# Mutating a nanobody against the histidine kinase UhpB

The target is the sensory histidine kinase UhpB from Enterobacteriaceae, possibly a single domain of it: MYDSVRRLLGRLRPRQLDDLSLEQAVRSLMREMELESRGIVSHLDWRIDEPTLSEGQRVTLFRVCQEGLNNIVKHANASAVTLQGWQQDDRLMLVIEDDGCGLPPGSGQQGFGLAGMRERVKALGGTLAISCTHGTRVSVSLPLRSHHV

The starting nanobody, numbered sequentially along its chain: EVQLVESGGGLVEAGGSLRLSCVASGLTSSINRMAWFRQVPGQEREFVSHIVVKTGITYYADSVKGRFTISRDNAKNAMYLQMNELKPDDTAVYYCAALTRPTFDTESPSSYDFWGQGTQVTVSS

Structure prediction before any mutation:
């Protein structure tokens, strides 16, 4: 039963995407995380032409943003975060970066968060990379030419 | 269009300090990142440091980390590079650059749209 419930929840579409564009949903997510009241300066630069996105791409990008922001709030001790989404060379690009302490050593819990998102991104033909040398930089690249999903 | 003007270069003894300035003008509201690069004759431009304009997040090349500090004055549309503990290996022409679009590769010269004329920094041994 528990495993069946987890599979169903993992397949659920974020409710925010029912009524909002992906940009609006990401802005709402940043507001809900209360970044300003936590002393985190934030900026969203969104240059994605959303009608070209498949539903799977919309859901996956939202979940990456959600997980990335959640990690920043919980672990990074950051003072700033930047989210950027754009399209270049028939690819859809997303970057989430902060100036915090990066991911805690031995947290292990990343296997259920960003590692899971890496597999979702890979299933869409993309890549998810994480650099931790100066805070955390999460980079996602997906092919844009996909009416295939 | 964005115009960038550097200043503050000069001759300094090893171990000394210099502060470079870069003033931006034109369509400055479109600037996403401002950066410092440096170049030794016969070599490609090398990334030194950059700052994300809207959030102030800073990045440094390993060779200057801990010795150089990038900062920005929003009111003046100016960027600074405080260079401490200078070494002869820091001798180069230093360029201010601006990037107006998002990109993955923020440390490559090819990603930056606008460049200053450069200012010479010479560190004597």
């Amino acid at each position: 039963m528990y495993d069946s419930v987890r599979r169903l929840l993992g397949r659920l579409r974020p409710r925010q995407l029912d009524d909002l564009s992906l940009e609006q949903a990401v802005r709402s997510l940043m507001r809900e995380m209360e970044l300003e009241s936590r002393g985190i300066v934030s900026h969203l630069d969104w240059r994605i032409d959303e009608p070209t996105l498949s539903e799977g791409q919309r859901v996956t990008l939202f979940r990456v943003c959600q997980e990335g922001l959640n990690n920043i709030v919980k672990h990074a001790n950051a003072s700033a975060v930047t989210l950027q989404g754009w399209q270049q060379d028939d690819r859809l690009m997303l970057v989430i970066e902060d100036d915090g302490c990066g991911l805690p050593p031995g947290s292990g819990q990343q296997g259920f968060g960003l590692a899971g998102m890496r597999e979702r991104v890979k299933a869409l033909g993309g890549t998810l990379a994480i650099s931790c040398t100066h805070g955390t930089r999460v980079s996602v690249s997906l092919p844009l030419r996909s009416h295939h999903v | 269009e964005v115009q960038l003007v550097e200043s503050g270069g000069g001759l300094v003894e090893a171990g000394g300090s210099l502060r470079l300035s870069c003033v931006a003008s034109g369509l400055t509201s479109s600037i996403n990142r401002m950066a410092w690069f440096r170049q030794v004759p016969g070599q490609e431009r090398e990334f030194v440091s950059h700052i994300v304009v809207k959030t102030g997040i800073t990045y440094y090349a390993d060779s200057v980390k801990g010795r150089f500090t990038i900062s920005r004055d929003n009111a003046k549309n100016a960027m600074y590079l405080q260079m401490n503990e200078l070494k002869p290996d820091d001798t180069a022409v230093y360029y201010c650059a601006a990037l107006t679009r998002p990109t993955f590769d923020t440390e490559s010269p090819s990603s930056y749209d606008f460049w200053g004329q450069g200012t010479q920094v010479t560190v004597s041994s």

All structures and effects on binding here are computed rather than measured, so they may be mistaken.

## 1. Thr100 to Ser

The nanobody's Thr100, in CDR3, hydrogen bonds through its backbone to target Arg47. With Ser there, the design ranks about level with the starting sequence, which remains the baseline. The bond persists, so the threonine methyl group seems dispensable.

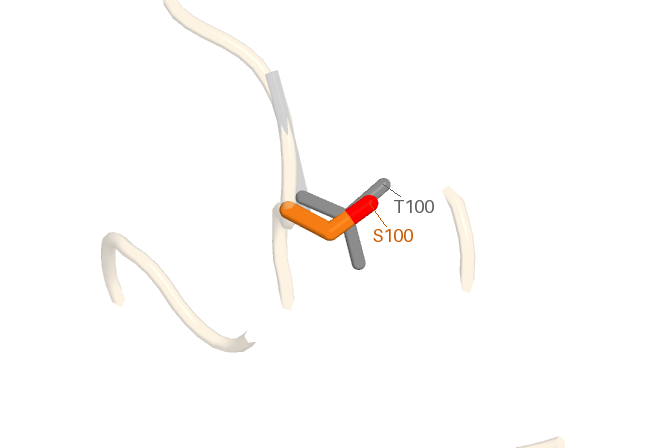
Thr100 to Ser, with the old side chain gray and the new one orange; target residues, blue in close-ups, are too distant to appear here. Throughout, dashed lines are the polar contacts of just the one model drawn; some don't hold up in repeat predictions, and the text doesn't count them.

## 2. Asn32 to Leu, Lys54 to Thr, Pro102 to Trp

Asn32 in CDR1 hydrogen bonds to target Asp45 and Gln84, Lys54 in CDR2 rests against target His43, and Pro102 in CDR3 sits against target Arg47, Gln84 and Trp86. The triple mutant ranks far lower. It cannot be placed reliably on the target. Tryptophan may be too large for the proline's site, but the three effects cannot be separated.

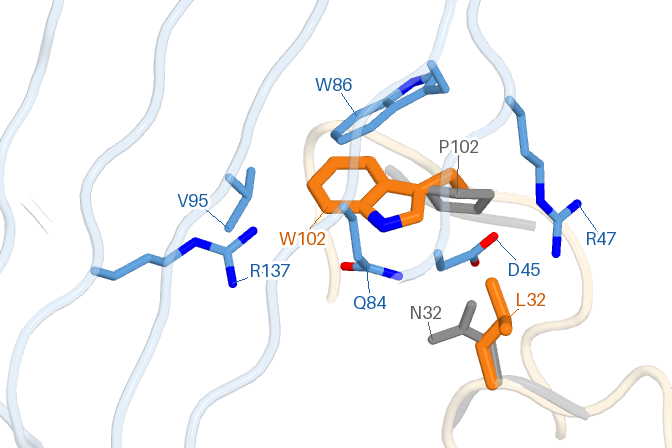
Pro102 to Trp and Asn32 to Leu, overlaid on the baseline pose near target Asp45, Arg47, Gln84 and Trp86.

## 3. Asn32 to Lys, Ile57 to Val, Thr100 to Ile

This design replaces the hydrogen-bonding Asn32 and Thr100 and shortens CDR2's Ile57, which lies across target Ala80, Val81, Glu97, Asp98 and Asp99. It ranks far below the baseline, and its position on the target is uncertain. Valine might fill the site less well, though either accompanying mutation could be responsible.

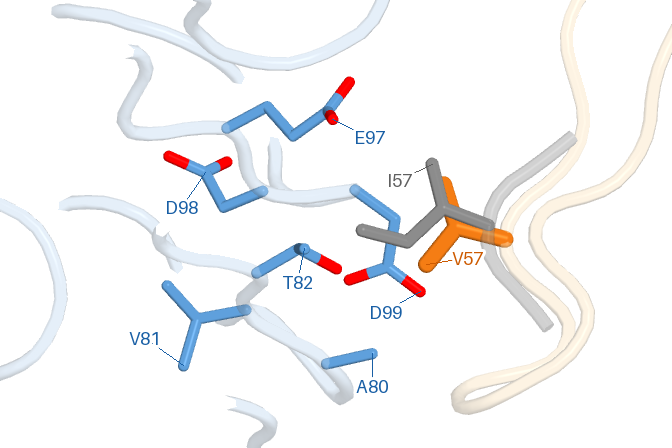
Ile57 to Val, overlaid on the baseline pose beside target Ala80, Val81 and Glu97 through Asp99.

## 4. Arg33 to Leu

Arg33 in CDR1 forms a salt bridge with target Glu97 and a hydrogen bond with Gln84, while lying near the target's like-charged Arg137. Leucine ranks far lower, with no dependable binding mode. It can make neither polar interaction, and that loss probably outweighs any relief from repulsion.

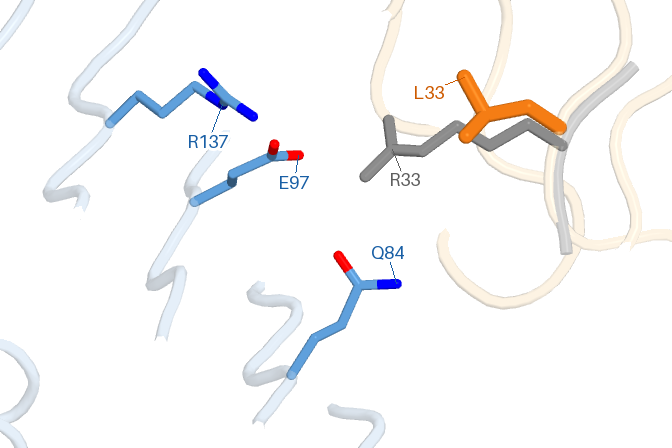
Arg33 to Leu, with target Gln84, Glu97 and Arg137.

## 5. Asn32 to Leu, Pro102 to Arg, Phe104 to Trp

Asn32 and Pro102 both contact target Gln84. Phe104 in CDR3 covers target Trp86, Met93, Val95, Ser139 and Ser141, and its backbone hydrogen bonds to Arg137. Together the mutations rank far lower, and no convincing complex emerges. Enlarging two closely fitted CDR3 residues may crowd the interface, but this does not show whether Trp104 alone is tolerated.

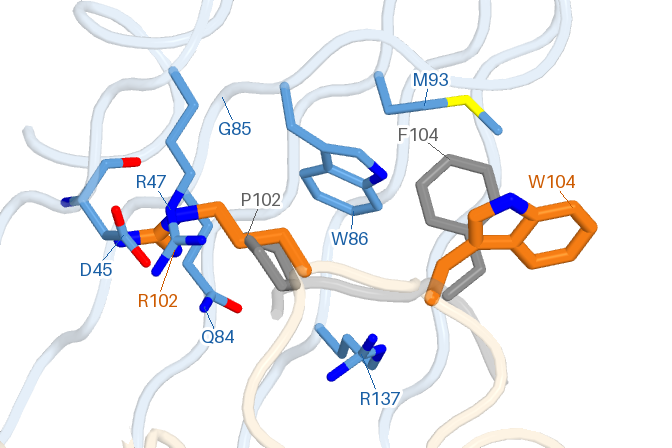
Phe104 to Trp and Pro102 to Arg, overlaid on the baseline pose near target Arg47, Gln84, Trp86 and Met93.

## 6. Thr103 to Ser

CDR3's Thr103 only grazes target Trp86, Gln88 and Arg137. The ranking hardly moves with serine, so Thr stays. Ser103 shows a backbone hydrogen bond to target Arg137, a contact that needs no particular side chain and brings no evident gain.

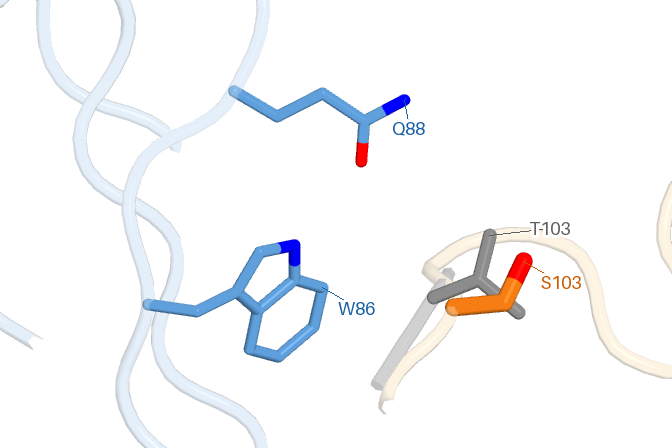
Thr103 to Ser, with target Trp86 and Gln88.

## 7. Pro102 to Arg

Here Pro102, nestled against target Arg47, Gln84 and Trp86, changes alone. The design ranks far lower and has no reliable placement, so this mutation could by itself account for design 5. Likely causes are losing the ring that shapes the loop and bringing a long, positive side chain near target Arg47.

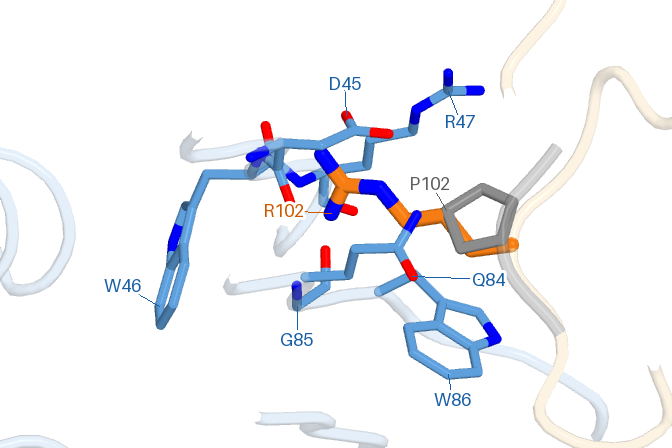
Pro102 to Arg, overlaid on the baseline pose among target Asp45, Arg47, Gln84 and Trp86.

## 8. Ile57 to Gln

The nanobody's Ile57 fits against target Ala80, Val81 and Glu97 through Asp99. With glutamine, the design ranks far lower. Its contacts are too uncertain to read, but the site may need a compact, branched hydrocarbon despite its acidic residues. Even charged residues offer backbone and methylene surfaces for packing.

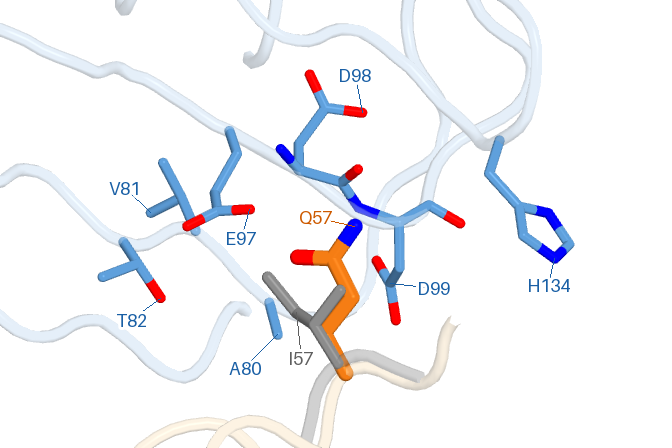
Ile57 to Gln, overlaid on the baseline pose beside target Ala80, Val81 and Glu97 through Asp99.

## 9. Thr58 to Asp

Thr58 in CDR2 brushes target His134. Aspartate leaves the ranking essentially unchanged and is not kept. It makes the same glancing contact, suggesting that a negative charge has little to gain at this edge.

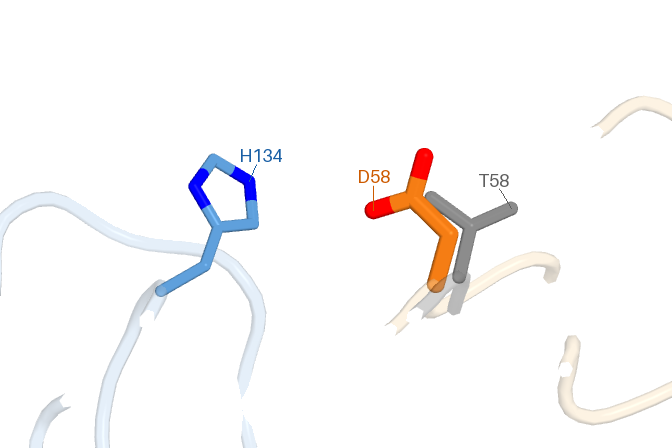
Thr58 to Asp, with target His134.

## 10. Arg33 to Glu, Tyr59 to Phe, Thr100 to Phe

Target Glu97 pairs with the nanobody's Arg33 and hydrogen bonds to CDR2's Tyr59, which also leans on target His134. Thr100 makes its backbone bond to target Arg47. This combination ranks far below the baseline, without a trustworthy docked structure. Reversing the charge and removing the hydroxyl plausibly leave Glu97 facing repulsion instead of partners, although the bulk of Phe100 could also matter.

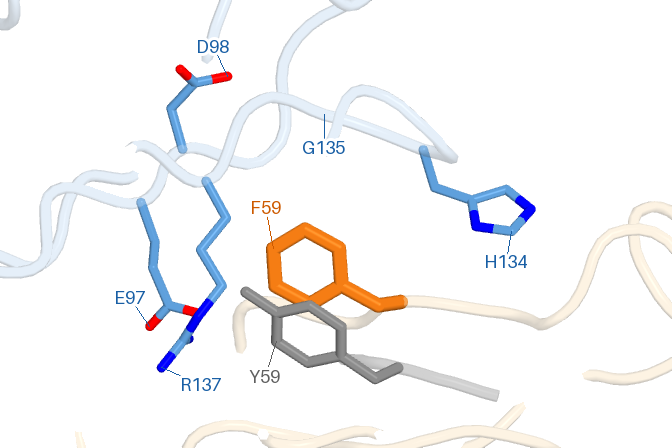
Tyr59 to Phe, with target Glu97, His134 and Arg137.

## 11. Lys54 to His, Thr58 to Val, Thr100 to Ser

Lys54 lies against target His43, Thr58 skims target His134, and the Thr100 backbone bonds to target Arg47. The design ranks far higher and becomes the baseline, carrying all three mutations forward.

Each new residue keeps its predecessor's contact, so the contacts do not explain the gain. His54 might suit target His43 better than a flexible, charged lysine, and valine might favor the local strand conformation. Neither is tested alone, however, and Ser100 by itself is neutral.

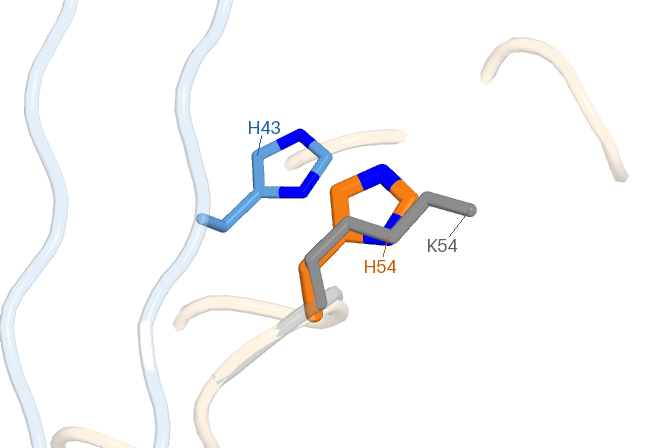
Lys54 to His, with target His43.

## 12. Ile57 to Arg

In the new baseline, Ile57 still spans target Ala80, Val81 and the acidic run from Glu97 to Asp99. Arginine ranks far lower, leaving the binding mode unresolved. As with glutamine, a longer polar side chain appears to fit poorly, and complementary charge does not seem to compensate.

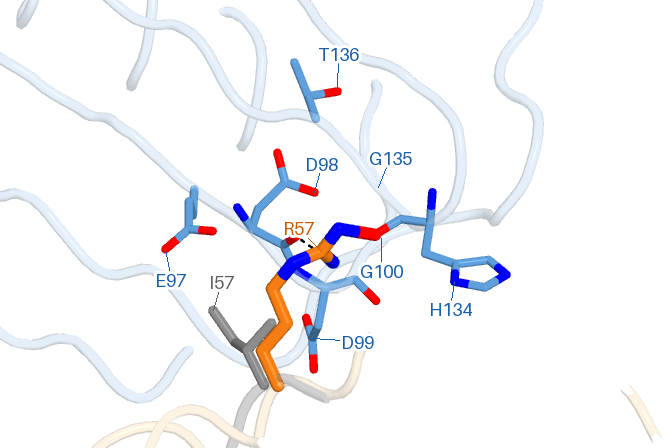
Ile57 to Arg, with target Glu97, Asp98, Asp99 and His134.

## 13. Pro102 to Thr

A small, uncharged residue replaces the proline that meets target Arg47, Gln84 and Trp86. The result ranks far lower and cannot be positioned with confidence. Since both Thr and Arg fare badly, size and charge alone are unlikely explanations. Proline's ring and restricted backbone probably matter in themselves.

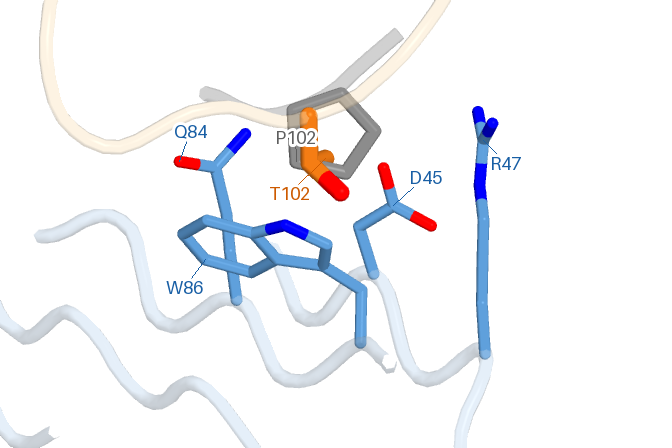
Pro102 to Thr, with target Asp45, Arg47, Gln84 and Trp86.

## 14. Arg33 to Ile

In this baseline, Arg33 retains its salt bridge to target Glu97, close to target Arg137. Isoleucine ranks far lower. It makes no consistent target contact; elsewhere, Tyr59 settles against target Glu97 and Thr55 loses touch with target Ser42. Taken with the leucine result, this points to the salt bridge as an anchor.

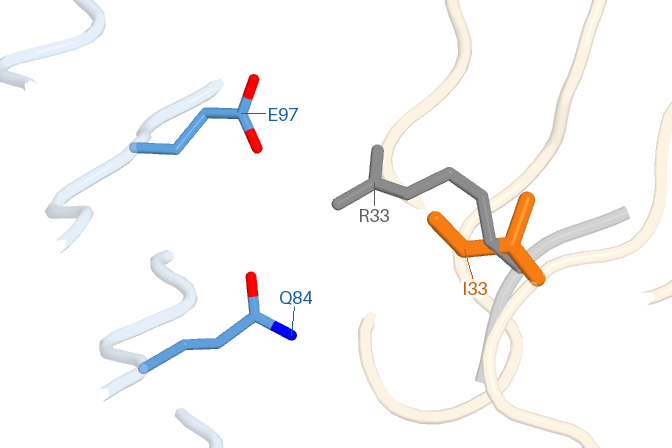
Arg33 to Ile, with target Gln84 and Glu97.

## 15. Asn32 to Leu

Asn32, hydrogen bonded in the starting design, now only lightly touches target Asp45, Arg47 and Gln84. Leucine ranks higher and joins the baseline. Its contacts are just as light and offer no clear explanation, though shedding an underused polar group may help. The result suggests that Leu32 is not the main problem in designs 2 and 5, although their background differs.

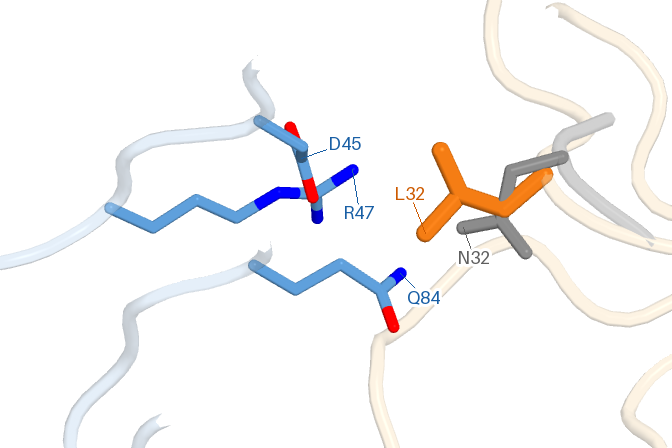
Asn32 to Leu, with target Asp45, Arg47 and Gln84.

## 16. Tyr59 to Trp

The nanobody's Tyr59 hydrogen bonds to target Glu97. With tryptophan the design ranks lower, so Tyr stays. The larger ring rests on target Glu97 and His134 without that bond, and Arg33 loses its hydrogen bond to target Gln84, which is present in this baseline. Extra packing apparently cannot replace these polar links.

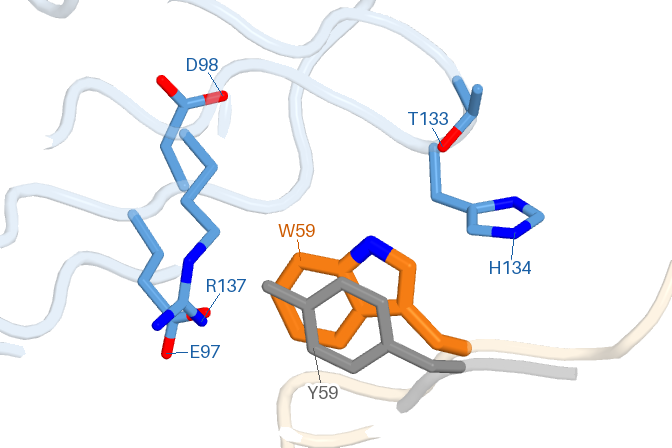
Tyr59 to Trp, with target Glu97, His134 and Arg137.

## 17. Ser108 to Asp

Ser108 in CDR3 has no lasting contact with the target. The mutant ranks about the same, and the baseline stands. Asp108 does not engage the target either, which probably explains why its charge matters so little.

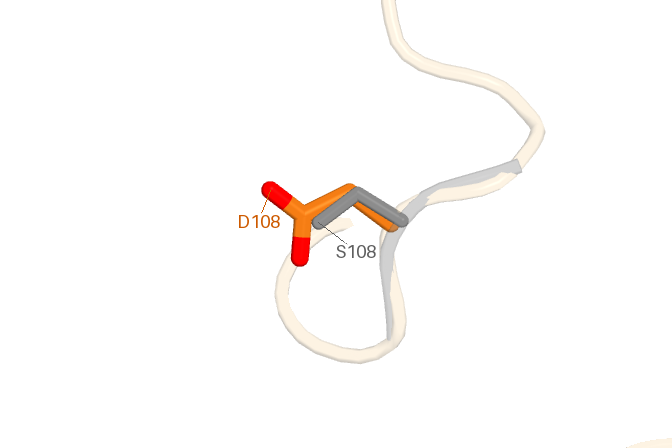
Ser108 to Asp, with no target residue near enough to draw.

## 18. Leu32 to Tyr, Val52 to Ile, Tyr59 to Leu

Leu32 grazes target Asp45, Arg47 and Gln84, CDR2's Val52 skims target Thr82 and Glu97, and Tyr59 hydrogen bonds to that same glutamate. The combination ranks lower and is dropped.

Tyr32 lies against target Thr82 and Gln84 and hydrogen bonds to the latter, while Arg33 loses its own bond to Gln84. Ile52 stays marginal, and Leu59 touches target His134 but cannot bond to Glu97. The same hydrogen bonds vanish in design 16, making their loss a plausible cause, though no mutation is isolated here.

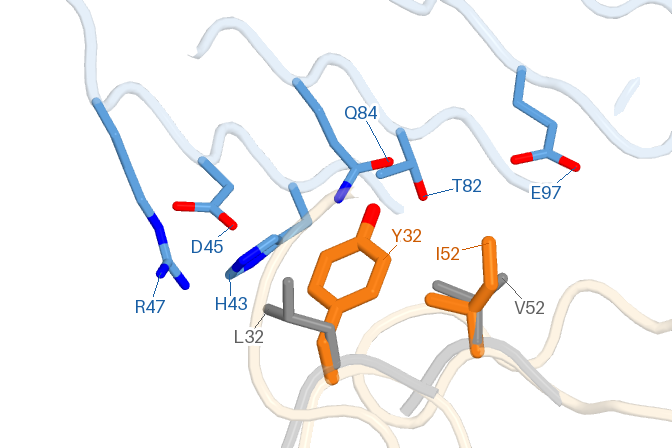
Leu32 to Tyr and Val52 to Ile, with target Asp45, Arg47, Thr82, Gln84 and Glu97.

## The final design and what the predictions favor

Design 15 is the best overall, carrying Asn32 to Leu, Lys54 to His, Thr58 to Val and Thr100 to Ser. It ranks far higher than the start, and its interface is predicted with confidence.

Its sequence is: EVQLVESGGGLVEAGGSLRLSCVASGLTSSILRMAWFRQVPGQEREFVSHIVVHTGIVYYADSVKGRFTISRDNAKNAMYLQMNELKPDDTAVYYCAALSRPTFDTESPSSYDFWGQGTQVTVSS

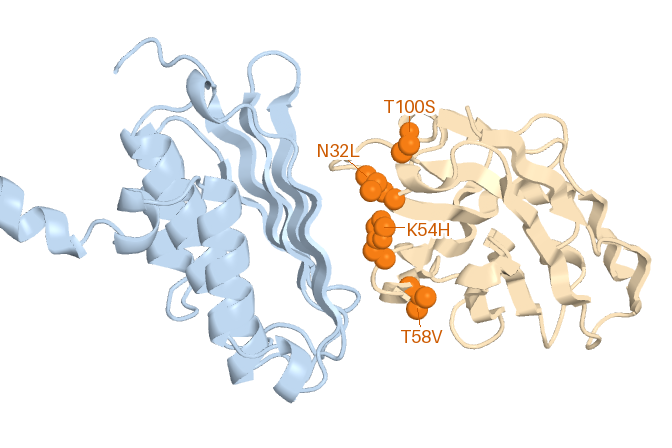
The final complex, with the target pale blue, the nanobody pale orange and the side chains that differ from the start as orange spheres.

The predictions favor a binder that meets this largely β-strand surface with precise polar contacts and close packing. On the polar side, they favor Arg33 reaching target Glu97 and Gln84, with the Tyr59 hydroxyl also bonded to Glu97. For packing, they favor the branched, nonpolar Ile57 beside target Ala80 and Val81, and the rigid Pro102 against target Arg47, Gln84 and Trp86.

The aromatic Phe104 covers the target's hydrophobic Trp86, Met93 and Val95, Thr55 hydrogen bonds to target Thr82, and the backbone at binder positions 103 and 104 bonds to target Arg137. Phe104 and Thr55 are never changed alone, so the case for them rests on their modelled contacts.

The predicted gains come from around this core: Leu32, and the combination of His54, Val58 and Ser100. The changes to avoid are aliphatic residues at binder position 33, long polar ones at 57, replacements for Pro102, and residues at 59 that trade the hydrogen bond for packing.